# A nanobody against isochorismatase

The nanobody covered a patch of isochorismatase where a short strand, a loop and a helix lay together. Leucines and aromatic residues made part of this surface hydrophobic, while serine, threonine, exposed backbone and nearby charged side chains offered polar partners.

Target sequence: MPAKNADLHGSAPDKCEVALLIIDMINDLEFPEGEMILPQALKVAKRIAALKARSVEAGVPVIYVNDNFGRWRSDFSAQVDHCLHDGVRGEKLTELLQPGTDDYFVLKPKHSGLYSTSLELLLDYLQARTLILTGIAGNICVLFTANDAYQRDFHLLVPADCTASNTCAENEAALEQMKLVLKADTRAAAEIELPRPGATGTKAQHRGSSGLVAGNCLLSQRDNGM

Starting nanobody: QLQLVESGGGLVQPGGSLRLSCEASGFTVSDFTPAWYRQAPGKQRELVAFILDGGQKIYADSVKGRFTISRDNAKNTVYLQMNSLRPEDTAIYYCAKHEYYSGTRSTVYWGKGTPVTVSS

Computed backbone of the complex, before any changes:
């Protein structure tokens, strides 16, 4: 079937008040700053992959939101194939986060995933009200998407260990901005409690945590700075 | 002038098939989400299928496995192939264009609709 289908065991509905967004992780990183972000992006990709696995188990829809880079305007599968098979810098990101058959994907022409895209219609279809935002760059596409989502009254979870920017300082500044201004919950991904499968309307965990767990920048030399 | 013209509706027996077409004209930019909706008598208009940016096709649960949305960009046309039709699929079917250009809830442009009746 060319689209998602309920199977006989499709007890996990595609409707869920929480959605996981994976922003710009299917990425060849062949742009000038790609070498700068790659080490942090790899650490973050592993954390996102673990969160994605939990999300799939919990019935939380997973949405890849990806820049089309001016080339892949209507063919996300071609973009994935390019990242896996053309010897690109970002290949390992795609290996860690390869889209599954039940995942959704949206290509975006600009920084924000909500600007001039079908993402809003998809989120309405899914009945999502809370977004978990992950990916790169924390200070660019993640931040711009968070801002547009906030203006549309979404509740935001932006796990501090699931975003990366060119530098740790830029990423920490973006996370702080989202926390203070967009009221985002920036707890570590492992501290997020996901809804239980099949329990529509049950609690989505975006409440404050007992403390901020180390993000990718807190694992860096500066934030561990002794 | 921007127009959406649906065709292909009609009367069909249960288990039959129909192919709906929606020809778009006046479009100079391909930055919309093509969608099909339907409205049964006495009910609210409901989303049937749409194509996400990047090509993924999304279907309402009631039509999954039976309906297929597609588009032909060269012909500026969107299709809905409807197989294994049931009486509950009886409705007026509308082609729609969702435009998100302003960054807010979009304007939806509607075709005039094409009626589909499934009855023995």
């Amino acid at each position: 079937m060319p689209a998602k289908n309920a199977d006989l065991h499709g007890s996990a509905p595609d409707k869920c008040e929480v959605a996981l967004l994976i922003i710009d992780m299917i990425n060849d990183l062949e742009f000038p700053e790609g070498e700068m972000i790659l080490p942090q992006a790899l650490k973050v990709a592993k954390r996102i992959a673990a969160l994605k696995a939990r999300s799939v188990e919990a019935g939380v829809p997973v949405i890849y939101v990806n820049d089309n880079f001016g080339r892949w305007r209507s063919d996300f599968s071609a973009q994935v194939d390019h990242c896996l098979h053309d010897g690109v810098r970002g290949e390992k990101l795609t290996e860690l986060l390869q889209p599954g058959t039940d995942d959704y994907f949206v290509l975006k022409p600009k920084h924000s995933g909500l600007y001039s895209t079908s993402l809003e219609l998809l989120l309405d279809y899914l009945q999502a009200r809370t977004l978990i935002l992950t990916g790169i760059a924390g200070n660019i596409c993640v931040l711009f998407t968070a801002n547009d989502a906030y203006q549309r009254d979404f509740h935001l979870l932006v796990p501090a260990d699931c975003t990366a920017s060119n530098t740790c300082a830029e990423n920490e500044a973006a996370l702080e901005q989202m926390k203070l201004v967009l009221k985002a919950d920036t707890r570590a991904a492992a501290e997020i409690e996901l809804p239980r499968p099949g329990a529509t309307g049950t609690k989505a965990q975006h409440r404050g945590s007992s403390g901020l767990v180390a993000g990718n920048c807190l694992l860096s030399q500066r934030d561990n700075g002794m | 002038q921007l127009q959406l013209v649906e065709s292909g509706g009609g009367l069909v027996q249960p288990g039959g098939s129909l192919r709906l077409s929606c020809e778009a004209s006046g479009f100079t930019v391909s930055d919309f989400t093509p969608a099909w909706y339907r409205q049964a008598p006495g009910k609210q208009r409901e989303l049937v299928a749409f194509i996400l940016d990047g090509g993924q096709k999304i279907y309402a649960d009631s039509v999954k496995g039976r309906f297929t949305i597609s588009r032909d960009n060269a012909k500026n046309t969107v299709y809905l192939q409807m197989n294994s039709l049931r009486p509950e699929d009886t409705a007026i079917y509308y082609c729609a264009k969702h435009e998100y250009y302003s960054g807010t809830r979009s304007t939806v442009y509607w075709g005039k609709g094409t009626p589909v009746t499934v009855s023995s």

All structures and outcomes came from computational prediction and scoring, and none was confirmed by experiment. Residues are numbered sequentially along each chain, without an antibody numbering scheme, and belong to the nanobody unless marked as the target's.

In the starting design, F50, L52 and I58 of the second binding loop, CDR2, lay against the hydrophobic patch. Beside them, Q56 hydrogen-bonded to the backbone of target D103 and F105, and D53 to target S118. From CDR3, H98 rested on target L121, and Y100 and R105 reached target E120.

## The hydrophobic patch and its borders

The first variant, L52→S/H98→W, came out behind the starting design in the prediction. L52 and H98 had rested on neighboring leucines of the target helix, L122 and L121 respectively, and the variant could not be placed with confidence. Serine may have covered too little hydrophobic surface, or tryptophan may have needed too much room. The starting design remained the running best.

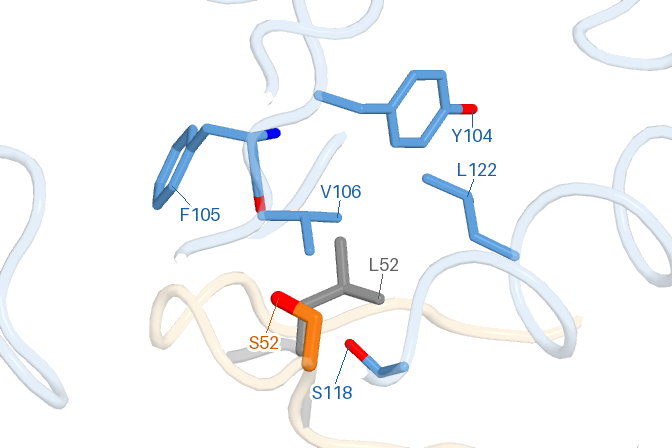
L52→S is overlaid on the earlier design's pose near target Y104, V106 and L122, with the old side chain in gray, the new one in orange and target residues in blue. Dashes in these pictures mark polar contacts in a single prediction; the discussion ignores those that don't recur across predictions.

G54→D/G103→R was a poorer predicted binder than the running best and was dropped. G54 had grazed target S74, D75, F76, F105 and L107, while G103 had lightly touched target R152. No reliable pose emerged. Each substitution put a charge near a like charge on the target, so repulsion was plausible, as was crowding where glycine had needed almost no space.

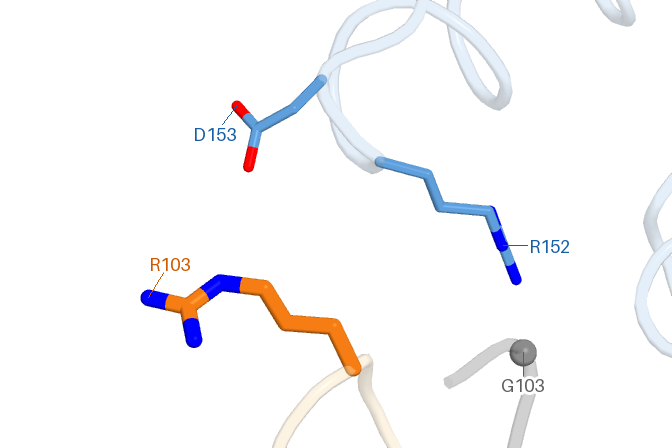
G103→R is superimposed on the earlier design's pose beside target R152 and D153.

K57→D/R105→Y was inferior by the score, leaving the running best unchanged. K57 had made no consistent contact, but R105 had formed a salt bridge with target E120, which a neutral tyrosine could not reproduce. That loss offered a possible explanation, although the variant's position was uncertain and the charge reversal at 57 could also have mattered.

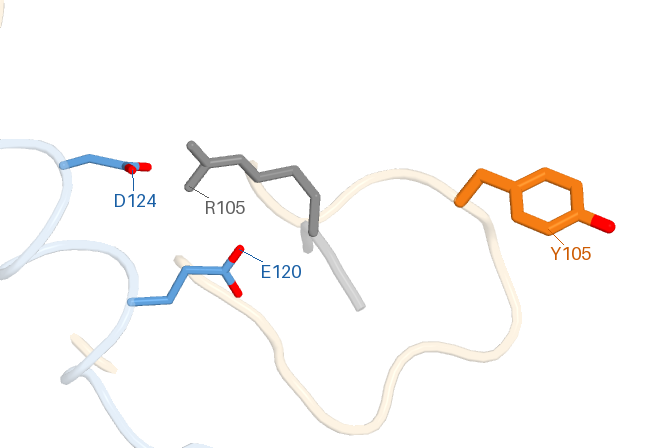
R105→Y is laid onto the earlier design's pose with target E120 and D124.

Y59→L/Y101→N came out far ahead in the prediction and became the running best. Y59 had made a backbone hydrogen bond to target Y125, whereas L59 only brushed that residue. Y101 had lacked a steady partner, but N101 formed a backbone hydrogen bond to target R152. The smaller residue may have let CDR3 settle against the target, although neither substitution was tested alone. Both were carried forward.

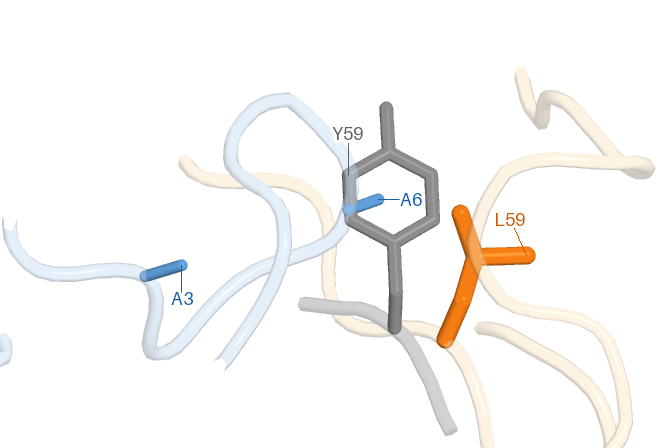
Y59→L is shown with target A3 and A6.

With I58→N/R105→L, the design fell far behind the running best in the prediction, and both substitutions were discarded. I58 had packed against target Y104 and Y125. R105 had by then lain against target E120 and R152 and formed salt bridges with target E120 and D124. The variant had no dependable pose, perhaps because it put a polar group against aromatic rings and a hydrocarbon against acids.

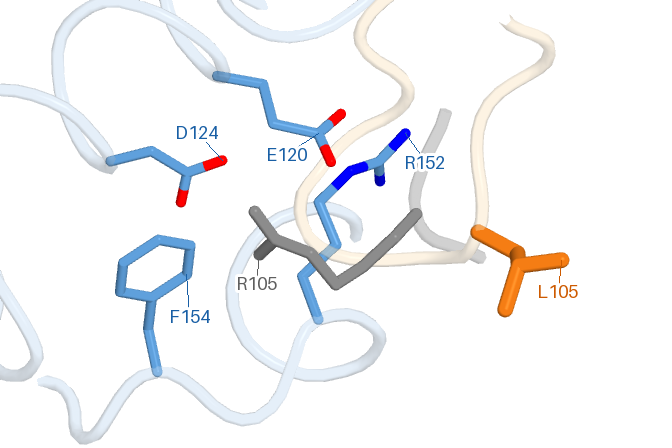
R105→L is overlaid on the earlier design's pose among target E120, D124, R152 and F154.

## Around the target's 114–117 loop and R152

T33→Q/Y100→I was a much poorer predicted binder and was not kept. T33, in CDR1, had touched target S118, and Y100 had lain against target L114 and Y115 in the running best. The new contacts could not be established. Glutamine may have been too long for its site, or the branched isoleucine may have fitted the target loop badly.

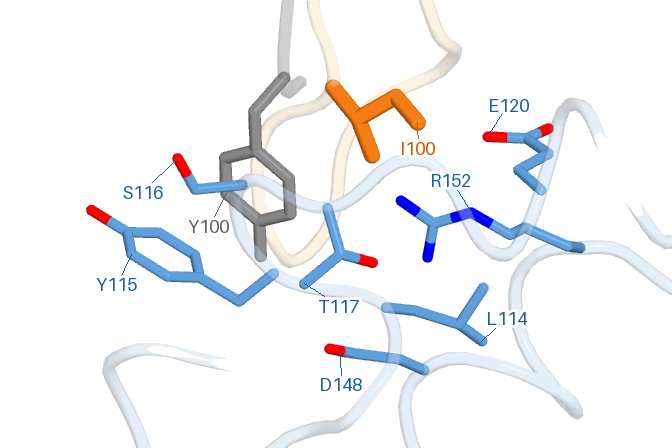
Y100→I is shown beside target L114, Y115, S116, T117 and R152.

The score placed G103→L/T104→Q far behind the running best, which was retained. The contacts did little to explain this. Position 104 kept its backbone hydrogen bond to target R152, L103 still grazed target Q151 though no longer R152, and Y100 even gained contact with target S118. Glycine allows backbone conformations that other residues resist, so replacing G103 may have strained the loop.

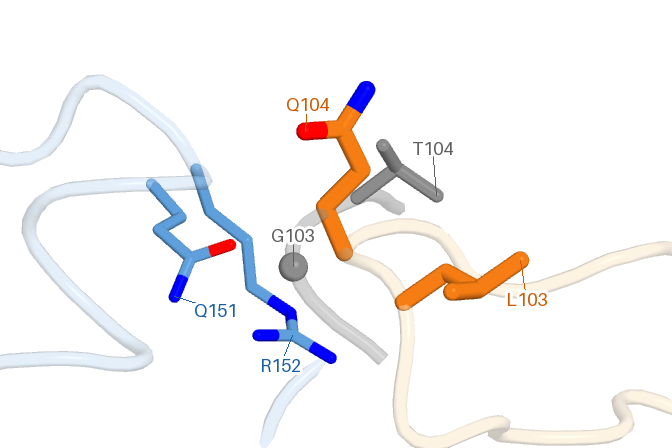
G103→L and T104→Q are shown with target Q151 and R152.

G54→K/S106→A proved greatly inferior by the score and was set aside. S106 had hydrogen-bonded to target E120 through both backbone and side chain, and alanine lacked the hydroxyl needed for the latter bond. The variant could not be positioned reliably. Since variants with either charge at 54 had now lost ground, limited room there seemed a simpler reading than charge, though both had carried a second substitution.

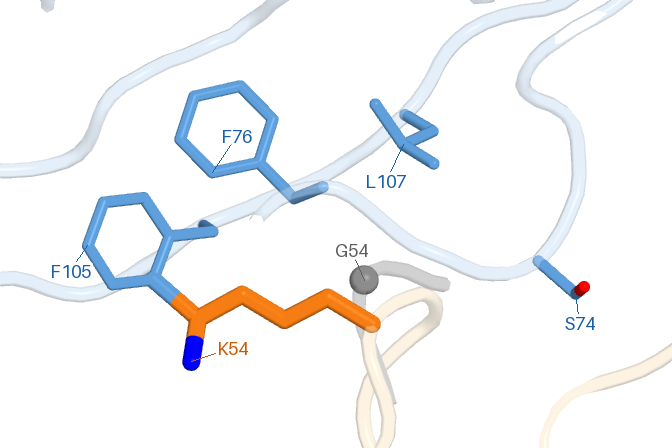
G54→K is shown near target S74, F76, F105 and L107.

L59→F/Y100→K was a better predicted binder and became the running best. F59 restored the backbone hydrogen bond to target Y125. Where Y100 had contacted target L114 and Y115, K100 lay along target S116 and T117, a fit that the flexible hydrocarbon stem of lysine may have allowed.

The whole nanobody also shifted. T33 gained contact with target L121, and S102 with target Y115. Meanwhile, L52 left target Y104, and R105 lost its packing against target E120 and its salt bridge to target D124. The gain thus accompanied a broad exchange of contacts and could not be assigned to either substitution.

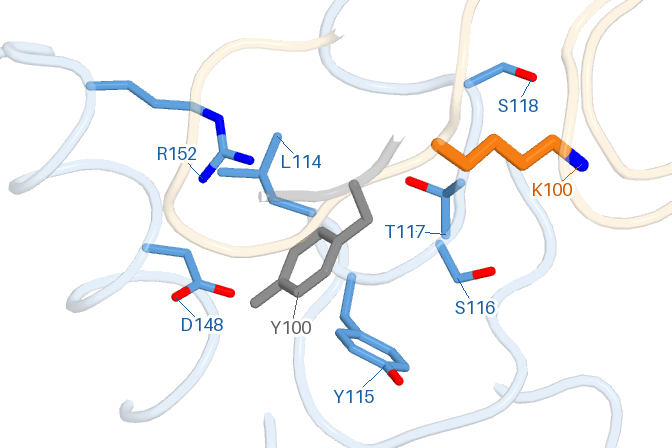
Y100→K is shown with target L114, Y115, S116, T117 and S118.

## Along the target's strand, loop and helix

L52→F/I58→W came out far behind in the prediction and was discarded. L52 had contacted target L122, and I58 target Y104 and Y125. Both replacements were hydrophobic, yet no trustworthy pose was found. Together with the earlier serine and asparagine variants, this suggested that the patch favored medium-sized aliphatic side chains, with shape mattering alongside hydrophobicity.

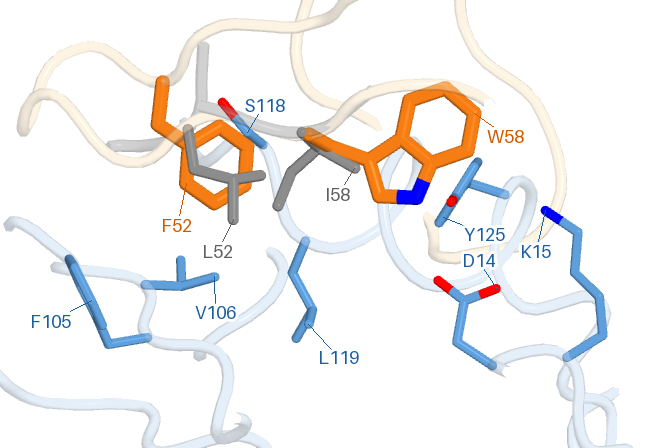
L52→F and I58→W are superimposed on the earlier design's pose near target F105, V106, L119 and Y125.

D53→S/T104→R was far inferior by the score, so the running best stood. D53 had nestled against target L107 and T117 while hydrogen-bonding to both the backbone and side chain of target S118. In a shifted pose, S53 bonded to the backbone of target L107 and used its own backbone to reach target S118. R104, like T104, made only glancing contacts. L52 regained target Y104, but K100 lost target T117 and S102 lost target Y115. Aspartate may have held an orientation that suited CDR3, or the bulky arginine may have disturbed it.

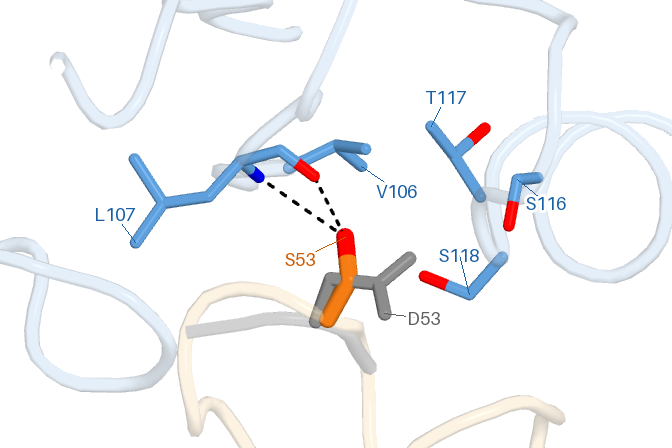
D53→S is shown among target V106, L107, S116, T117 and S118.

D53→N/N101→S gave a much poorer predicted binder and was also dropped. Although the pose moved, N53 kept the hydrogen bonds to target S118 and added one to the backbone of target L107. S101 lost the backbone bond that N101 had made to target R152 and merely skimmed the surface. Either that loss or the removal of the charge at 53 could have been responsible, since a neutral amide generally accepts hydrogen bonds less strongly than a carboxylate.

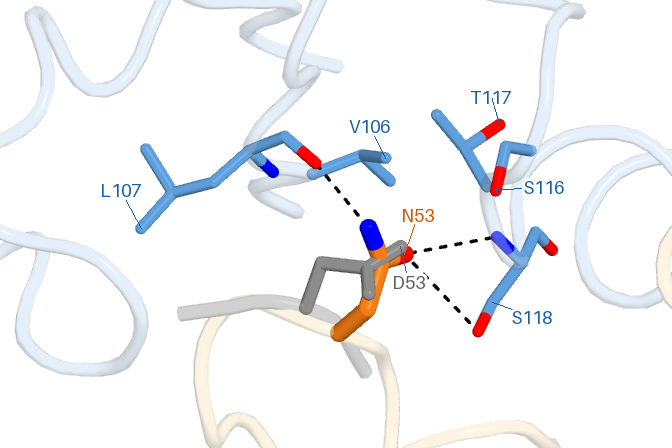
D53→N is shown beside target L107, T117 and S118.

S102→N/T104→G came out ahead in the prediction, and both substitutions entered the running best. The pose shifted, but N102 rested on target Y115 as serine had, and G104 stayed in light contact with target E120 and R152. These contacts did not account for the gain. Glycine may have eased the turn of CDR3, a reading consistent with the poorer variants that carried glutamine or arginine at 104.

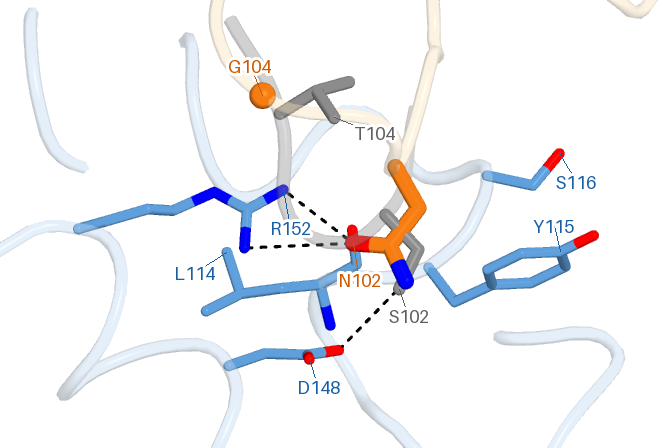
S102→N and T104→G are shown with target L114, Y115, S116, D148 and R152.

S106→R/T107→I trailed the running best by a wide margin in the prediction and was not adopted. R106 exchanged the serine's hydrogen bond to target E120 for a salt bridge to target D124, while position 107 had no stable contact before or after. The nanobody moved, and N102 lost target Y115. As with the alanine variant, the result suggested that the short link from serine to target E120 helped position the loop.

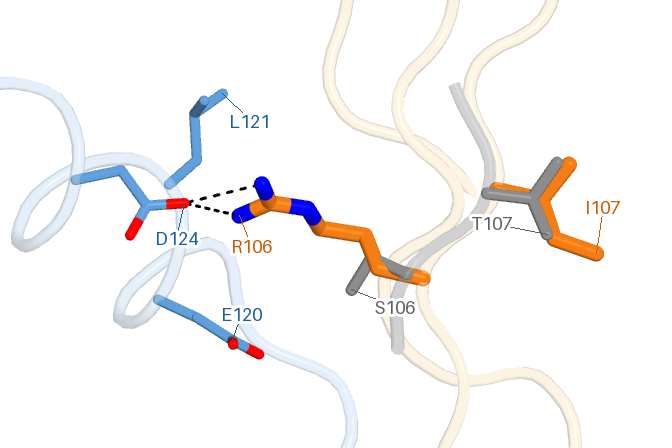
S106→R and T107→I are shown near target E120, L121 and D124.

## The whole interface

The best design overall was the one produced by S102→N/T104→G. It differed from the start by Y59→F/Y100→K/Y101→N/S102→N/T104→G and was a far better predicted binder, although its modelled interface was only moderately confident.

Final nanobody: QLQLVESGGGLVQPGGSLRLSCEASGFTVSDFTPAWYRQAPGKQRELVAFILDGGQKIFADSVKGRFTISRDNAKNTVYLQMNSLRPEDTAIYYCAKHEKNNGGRSTVYWGKGTPVTVSS

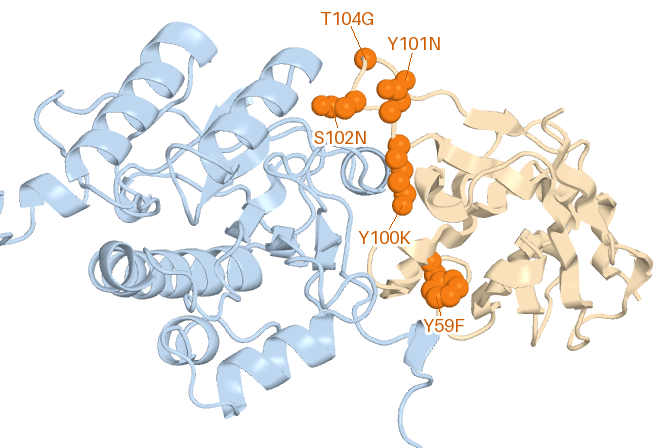
The final complex is shown with the target in pale blue, the nanobody in pale orange and the side chains that differ from the start as orange spheres.

The predictions favored a closely fitted hydrophobic face over target Y104, L121, L122 and Y125. It combined aromatic F50 with medium-sized aliphatic L52 and I58, supported by T33, L47 and H98. Polar anchors bordered it, with D53 and T33 bonding to target S118 and Q56 to the backbone of target D103 and F105. At the edge, F59 touched target L8 and bonded through its backbone to target Y125, while K57 paired with target D7.

In CDR3, the favored combination placed flexible K100 along target S116 and T117, N102 against target Y115 and the hydroxyl of S106 at target E120, with asparagine at 101 and glycines at 103 and 104. Variants replacing N101 or R105 fell behind, though neither residue was among the final design's main contacts.

The predictions disfavored variants with polar or large aromatic residues at 52 and 58, larger residues in place of G54 or G103, or replacements for D53 or S106. Because substitutions always came in pairs, these preferences remained inferences, but they pointed to preserving a close fit over adding bulk or an isolated new bond.